# Fitting a minibinder to a salmonid TNFR-Cys domain

The target is a TNFR-Cys domain-containing protein from Salmoninae, the subfamily of salmon and trout. The sequence used here may be just one domain of it.

Target sequence: SSYSVTLKNLTNPLTIILVLESIGSCIACGRAEYRIGEECCPMCPPGNHVHKHCTKFTTTSCVSCIAFTFLDEPNGLMKCAPCSSCDSDLGLRVKQPCTSQSDDFCEPQEGFFCWFSNKNGCKIAQKHRSCKPGQYIHHTGTTSTDTVCSDCTGDTYSDGSLAACQSHTG

The starting minibinder, 68 residues long: MLRDREFRAGEFHFVFEDGKLYVYRDGRRPVVFDLDYERRELSPEDRDRLREFYRRAFGIDYDDILRQ

Modelled complex:
């Protein structure tokens, strides 16, 4: 890492020592490179991991991720990550299965909505609530929002399955 | 560090690596959670919901996971 030094600190012997130590330790690799010792090595493309790091005379050796593993970014890693699952016990199902370049992309099962997601889709789903007797479905649940229930008013009724309350008639 | 920590609870085997929590059970690919994202992106209410989720789904204390 590097440190900033203000002009008012330039004459301090301790500040000068700290700056010299910081300067000697900081050579950054390029955007598509990773560091191994003193070397900057080209990264492997997504879907591949490093087999052998580069040397002064050879470039990075990359190999494809094995089945059910992936890496979704350029990298300098010696191992691919295991593909995750879209666990049905958590209310999820696979929308797009993993490839060497991407993890499983999950979505909620029918009757569920997603309340927590990331770049790989839904991570946590929850079953839509059922409206209670005396309530009606004000907003039908979607894949991303729960059912919204509202109370019937006056002499109206719903068993909870209706989108509007009805008169008792009688 | 989170990278080298693992433990078992019930039928699950928990592995911390690279800011992520991998939850395994026999013969299945892991369920994976990004703990760094969960720390930074969630409201206190959503964090409480996650705490209850981990307790119900896996029988674990989310605060113990986050302390690592």
């Amino acid at each position: 890492s590097s440190y900033s030094v203000t002009l008012k600190n330039l004459t301090n012997p301790l500040t000068i020592i700290l700056v010299l130590e910081s300067i000697g330790s900081c050579i950054a690799c390029g955007r598509a490179e990773y560091r191994i010792g003193e070397e900057c090595c080209p990264m492997c493309p997504p879907g591949n991991h490093v087999h052998k790091h580069c040397t002064k005379f050879t470039t990075t050796s990359c190999v494809s991720c094995i089945a059910f593993t992936f890496l979704d970014e350029p990298n300098g890693l010696m191992k691919c990550a295991p593909c995750s699952s879209c666990d049905s016990d958590l209310g999820l199902r696979v929308k797009q299965p993993c490839t060497s370049q991407s993890d499983d992309f999950c979505e909620p099962q029918e009757g569920f909505f997603c309340w927590f997601s990331n770049k790989n889709g839904c991570k946590i789903a929850q079953k839509h609530r059922s409206c209670k007797p005396g309530q009606y479905i004000h907003h039908t649940g979607t894949t991303s929002t729960d059912t919204v229930c509202s109370d019937c008013t006056g002499d109206t009724y719903s068993d909870g399955s209706l989108a509007a309350c009805q008169s008792h008639t009688g | 560090m989170l990278r080298d920590r693992e433990f078992r609870a019930g039928e699950f085997h928990f592995v911390f690596e690279d800011g992520k929590l991998y939850v395994y059970r026999d013969g299945r690919r892991p369920v994976v959670f990004d703990l760094d994202y969960e720390r930074r992106e969630l409201s206190p209410e959503d964090r409480d919901r996650l705490r209850e989720f981990y307790r119900r789904a896996f029988g674990i204390d989310y605060d113990d996971i986050l302390r690592q």

The site combines a target loop running from Pro82 to Leu90 with strands bearing Trp115, Phe116 and Ile124. The binder meets the loop mainly with residues 25 to 32, and the strands largely with its two helices.

All structures and binding effects here are computed, and none has been tested experimentally. Each step mutates the running best, which is initially the starting design.

## Strand 4 and the helices

Step 1. Is V31I/Y37D/Y54F predicted to retain less affinity than the running best?

Result: Yes, far less. Binder Val31 packs against target Asp87 and Leu90, Tyr37 rests on target Phe116, and Tyr54 has no steady partner. The variant has no reliable pose. Trading a ring for a charge beside Phe116 could hurt, but the three mutations cannot be separated.

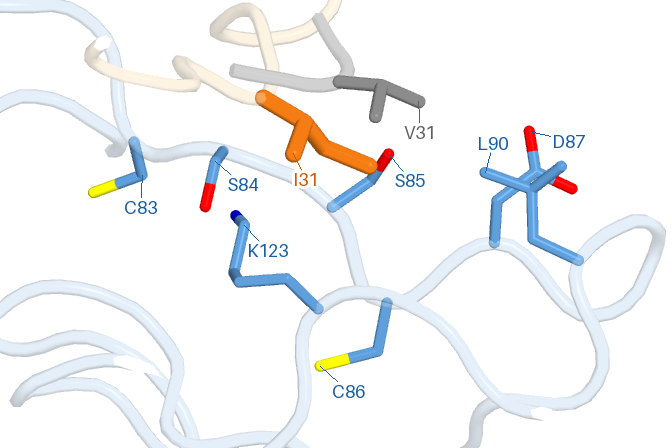
V31I laid onto the earlier pose near target Asp87 and Leu90, with the old side chain gray, the new one orange and target residues blue. In every panel, a dashed line is a polar contact in that particular model; the text follows the consensus of the predictions, so the two can differ.

Step 2. Is R49Y deleterious to predicted binding?

Result: Yes, severely. In helix 2, binder Arg49 lies against target Trp115, and with tyrosine the model cannot place the binder confidently. A flexible, positive side chain may suit that ring better than another aromatic does.

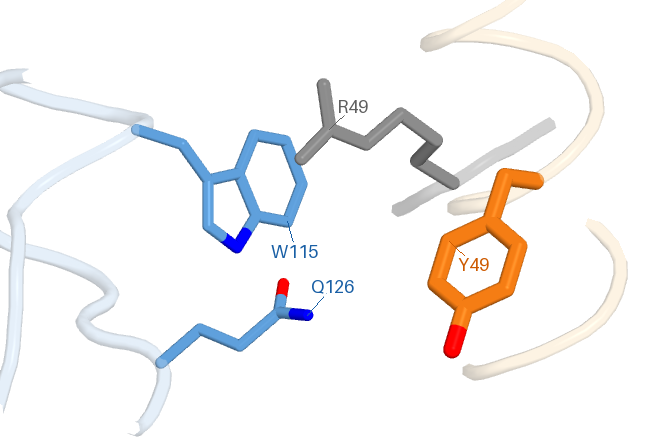
R49Y overlaid on the earlier pose, with target Trp115 and Gln126.

Step 3. Should we expect V31I/D36E/R49K to bind better or worse than the running best?

Result: Better; predicted binding improves, and this becomes the running best. Binder Ile31 keeps valine's partners, and position 36 still has none. Lys49 packs on target Trp115 and adds a hydrogen bond to its backbone. Binder Phe53 also reaches Trp115, while Leu50 leaves it and Tyr37 and Glu38 leave target Phe116. No single mutation can claim the gain.

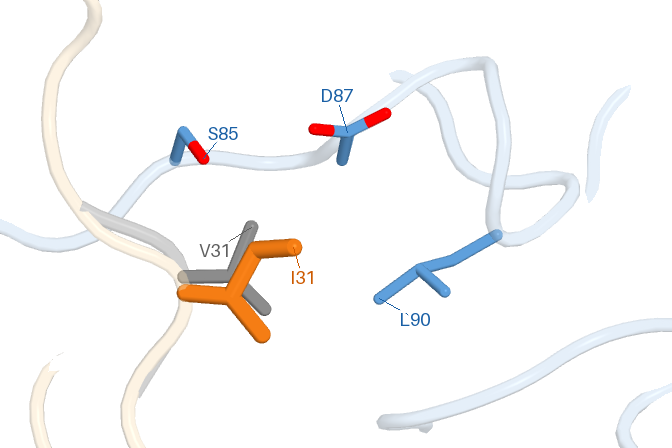
V31I beside target Ser85, Asp87 and Leu90.

## The Arg29 loop and strand 2

Step 4. Does R29G/L42Q/R56E weaken binding in the model?

Result: Yes, greatly, and no dependable pose remains. Binder Arg29 packs on target Phe68, hydrogen bonds to the Ser84 backbone and pairs with Asp104, all through a side chain that glycine lacks. Binder Leu42, on target Phe116, also turns polar, and Arg56, which grazes target Gln126, reverses charge.

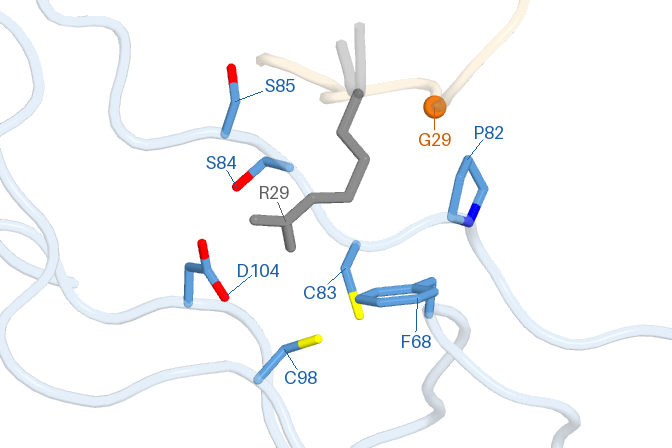
R29G overlaid on the earlier pose, near target Phe68, Ser84 and Asp104.

Step 5. True or false: E17R would boost predicted affinity.

Result: False; predicted affinity goes down. Binder Glu17, in strand 2, forms a salt bridge with target Lys79, whereas arginine finds no steady partner, plausibly because like charges repel. Binder Lys49 also loses its hydrogen bond, and new packing by Phe33, Glu38 and Leu50 does not compensate.

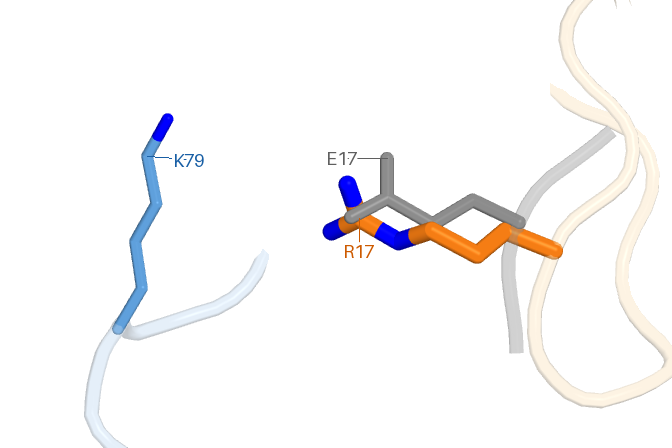
E17R with target Lys79.

Step 6. Does R29D/L50R/R56E retain less computed affinity than the running best?

Result: Yes, much less, with no convincing complex. Aspartate at binder position 29 would face the negative charge of target Asp104, and arginine replaces the nonpolar Leu50 on target Phe116. Either could be costly, and the reversal at 56 may contribute.

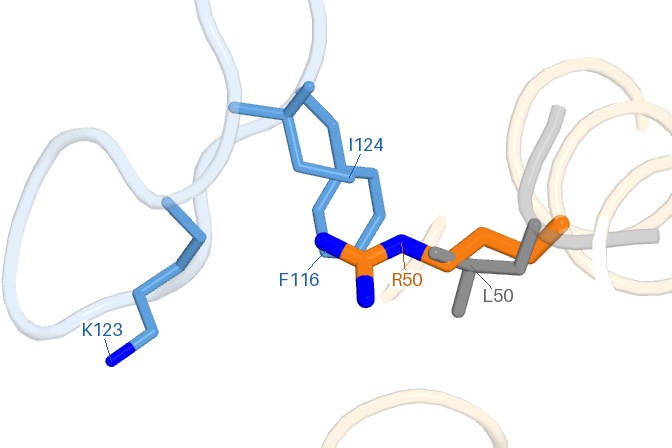
L50R overlaid on the earlier pose, with target Phe116, Lys123 and Ile124.

## Helix 2 and the aromatic patch

Step 7. Is K49M predicted to be deleterious?

Result: Yes, strongly, and the pose becomes uncertain. Methionine is about as long as binder Lys49 but lacks the charged amine that can bond to the backbone of target Trp115. Nonpolar contact alone seems insufficient here.

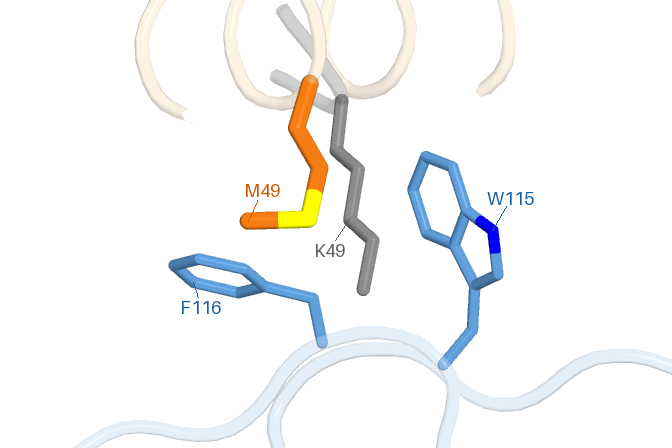
K49M overlaid on the earlier pose, with target Trp115 and Phe116.

Step 8. Does E17Q/L50F/F53Y bind better or worse in the model?

Result: Worse; predicted binding drops sharply. Binder Gln17 loses the salt bridge to target Lys79. Phe50 keeps target Phe116 and adds Ile124, but Tyr53 holds only Ile124, giving up Leu90 and Trp115. Binder Tyr37 regains Phe116 while Lys49 loses its hydrogen bond. The two altered residues in helix 2 may fit this patch poorly, though neither is tested alone.

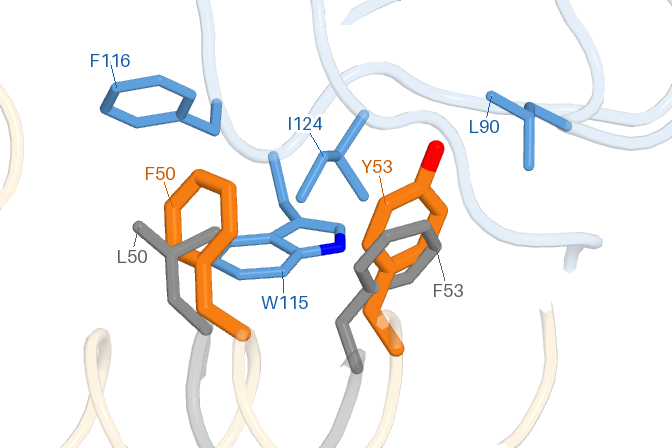
F53Y and L50F among target Leu90, Trp115, Phe116 and Ile124.

Step 9. Does K49H weaken predicted binding?

Result: Yes, by a wide margin, leaving no trustworthy pose. Histidine is shorter than binder Lys49 and usually neutral. Like tyrosine and methionine, it may lack the charged tip that seems to suit target Trp115.

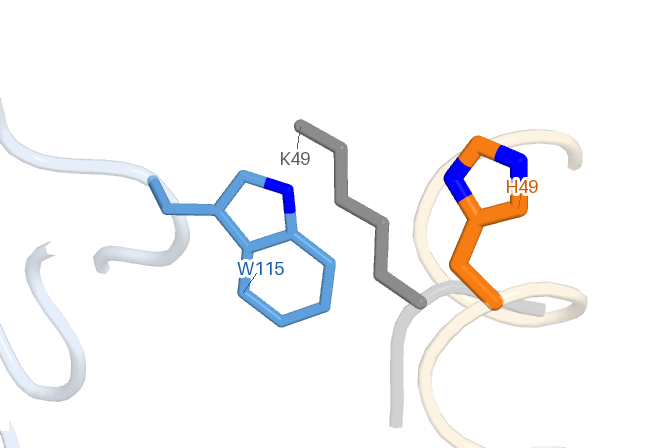
K49H overlaid on the earlier pose, with target Trp115.

Step 10. True or false: F53L would raise computed affinity.

Result: False; computed affinity falls steeply. Binder Phe53 spans target Leu90, Trp115 and Ile124, linking the site's loop to its strands. With leucine the binder has no settled position, suggesting that a smaller nonpolar group cannot stand in for the ring.

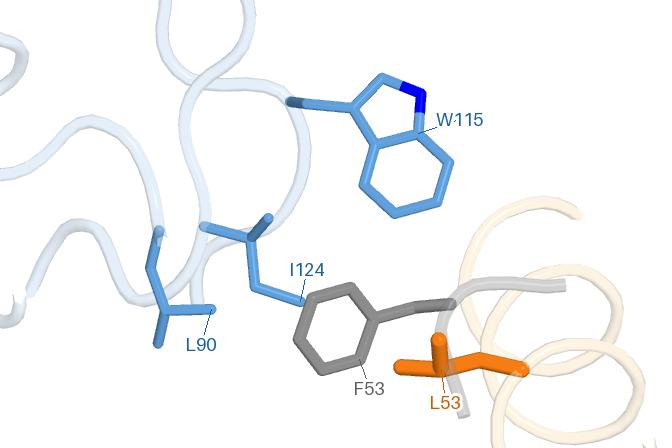
F53L overlaid on the earlier pose, with target Leu90, Trp115 and Ile124.

## Around the rim of the interface

Step 11. Is M1E/E17W/Y37E expected to retain less affinity than the running best?

Result: Yes, far less, and its placement is unreliable. Binder Met1 has no steady contact and Tyr37 only brushes target Asn118. The clearest chemical loss is the charge pair between binder Glu17 and target Lys79, but that may not explain so large a drop.

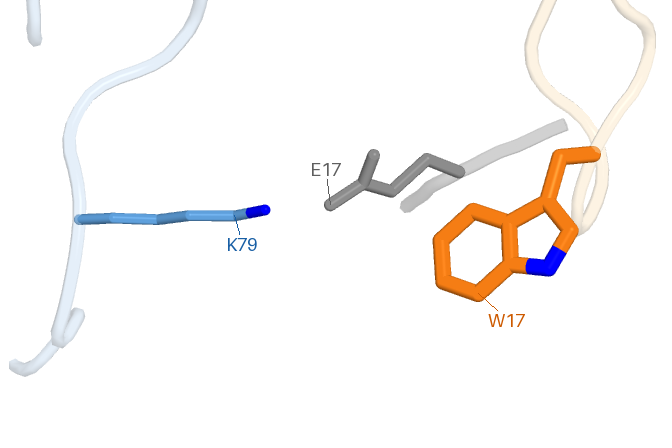
E17W overlaid on the earlier pose, with target Lys79.

Step 12. Is R8D/Y37D/K49R deleterious in the model?

Result: Yes, heavily; no confident complex emerges. Binder Arg8 has no steady target partner, and Tyr37 is marginal. Position 49 returns to arginine, which packs on target Trp115 in the starting design. These contacts do not account for the size of the loss.

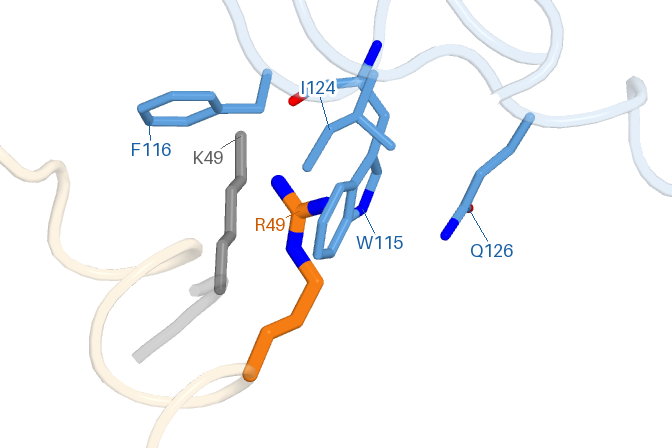
K49R overlaid on the earlier pose, near target Trp115 and Phe116.

Step 13. Would R28Y/R29D/K49F be expected to bind better or worse?

Result: Worse; predicted binding drops a long way, with no firm pose. Three positive binder residues go together: Arg28 at the fringe of target Asp87 and Asp89, Arg29 on Asp104, and Lys49 on Trp115. That probably suits the acidic loop poorly, and rings at 49 have already fared badly.

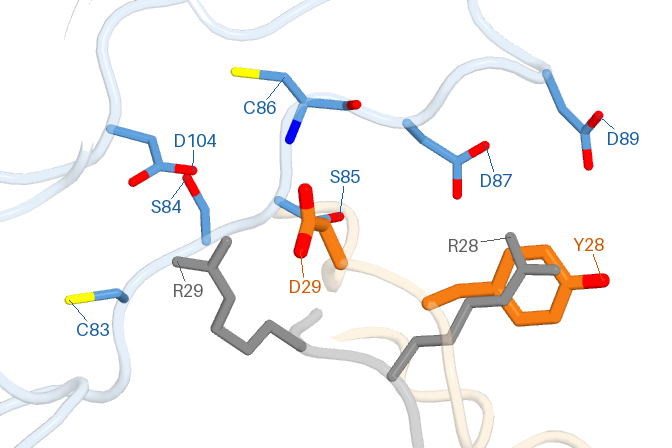
R29D and R28Y overlaid on the earlier pose, near target Asp87, Asp89 and Asp104.

Step 14. Does E17S/D46Q/E52D weaken modelled binding?

Result: Yes, greatly, and the docking is uncertain. Serine cannot keep binder Glu17's salt bridge to target Lys79. Glutamine replaces Asp46, which lies against target Phe116, while Glu52 has no steady contact. The responsible mutation is unclear.

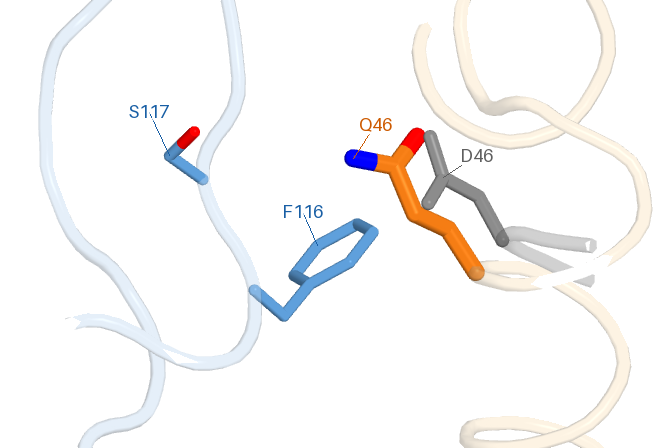
D46Q overlaid on the earlier pose, with target Phe116 and Ser117.

## The Phe116 face and the Ser85 loop

Step 15. True or false: L50V would boost predicted affinity.

Result: False; predicted affinity plunges and no reliable pose survives. Binder Leu50 packs on target Phe116. Valine is shorter and less comfortable in a helix, so it may fall short of the ring or unsettle helix 2.

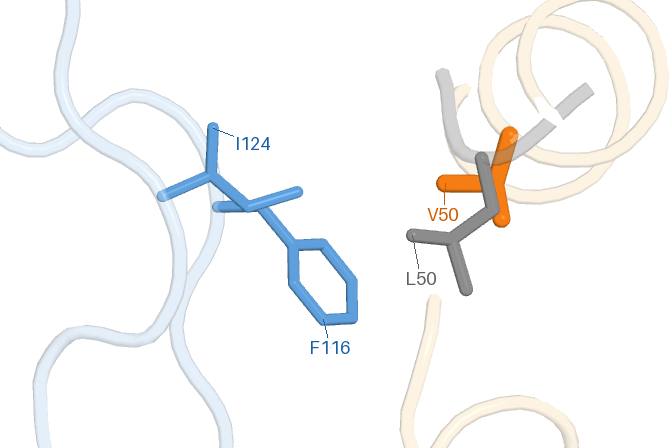
L50V overlaid on the earlier pose, with target Phe116 and Ile124.

Step 16. Does R29D/P30W/D46W retain less predicted affinity than the running best?

Result: Yes, much less, without a credible pose. Besides reversing binder Arg29, it removes Pro30, which packs on target Pro82 and Ser84 and hydrogen bonds to Ser85 through its backbone. Tryptophan could crowd that loop, or target Phe116 from position 46, but the effects are entangled.

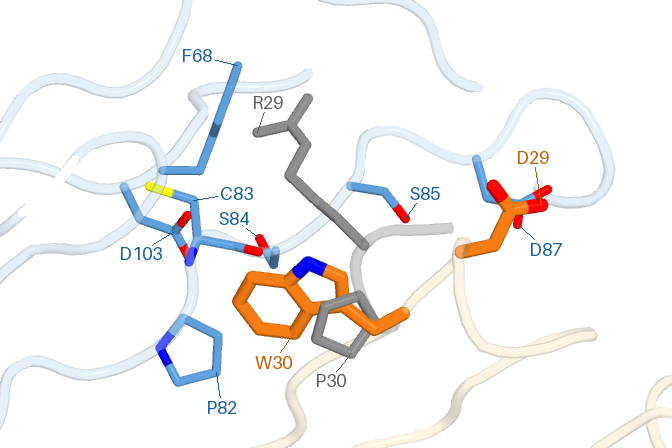
R29D and P30W overlaid on the earlier pose, near target Phe68, Pro82, Ser84 and Ser85.

Step 17. Is I31N deleterious to computed binding?

Result: Yes, very. Binder Asn31 gains a hydrogen bond to target Asp87 but gives up isoleucine's packing on Asp87 and Leu90, and neighboring Pro30 loses one hydrogen bond to target Ser85. Nonpolar packing appears to be worth more here than the new polar contact.

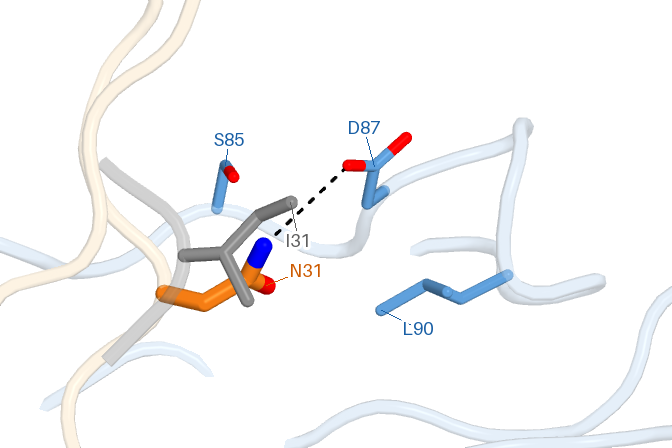
I31N beside target Ser85, Asp87 and Leu90.

Step 18. Is R8D/I31V/Y37R predicted to bind better or worse?

Result: Worse; predicted binding falls far, and the pose is in doubt. Valine at binder position 31 packs on target Asp87 and Leu90 in the starting design, and Arg8 and Tyr37 make little or no contact, so the interface offers no clear explanation.

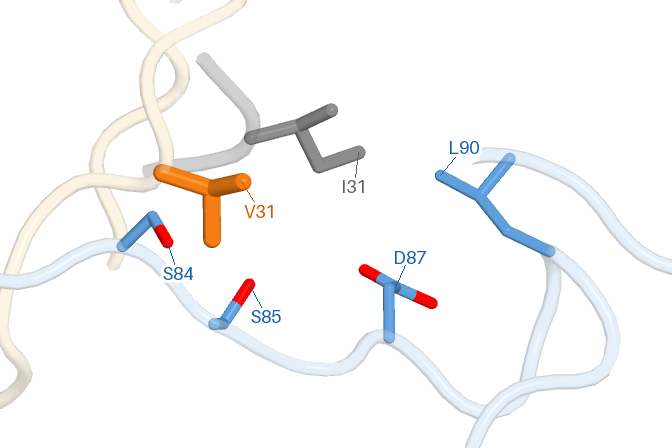
I31V overlaid on the earlier pose, near target Asp87 and Leu90.

Step 19. Does D46I weaken predicted binding?

Result: No, it strengthens it, and the variant becomes the running best. Like aspartate, binder Ile46 lies on target Phe116, but a hydrocarbon is probably a better neighbor for that ring. Binder Tyr37 and Glu38 return to Phe116, and Phe33 reaches target Ile124. The gain comes despite losing Glu17's salt bridge and Lys49's hydrogen bond.

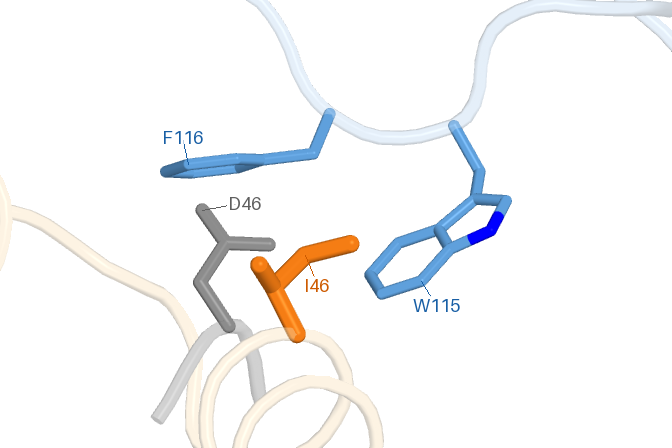
D46I with target Trp115 and Phe116.

## The whole interface

The best design overall carries V31I/D36E/D46I/R49K. It is predicted to bind far better than the start, with a confidently modelled interface.

Final sequence: MLRDREFRAGEFHFVFEDGKLYVYRDGRRPIVFDLEYERRELSPEIRDKLREFYRRAFGIDYDDILRQ

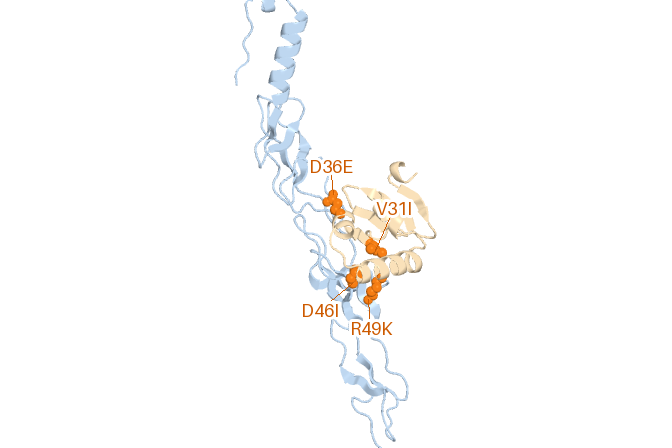
The final complex, with the target pale blue, the binder pale orange and the changed side chains as orange spheres.

Along the target's acidic loop, the predictions favor positive binder residues: Arg25 pairs with Asp87 and Asp89, and Arg29 with Asp104. Arg25 is never varied and Arg29 only in combinations, so their individual worth is inferred. Binder Pro30 and Val32 supply backbone hydrogen bonds to target Ser85 and Lys123, and position 31 does best with a branched nonpolar side chain against target Leu90.

On the target's strands, the predictions favor close nonpolar packing. Binder Ile46 and Leu50 cover target Phe116, helped by Tyr37, Glu38 and Leu42, while Phe53 bridges target Leu90, Trp115 and Ile124. Binder position 49 appears to need a long, positive side chain against Trp115, with lysine in the best design.

The predictions argue against shrinking binder Leu50 or Phe53, putting asparagine at 31, placing rings or methionine at 49, and setting arginine at 17 opposite target Lys79. Every variant that replaces Tyr37 also fares badly, though always alongside other mutations.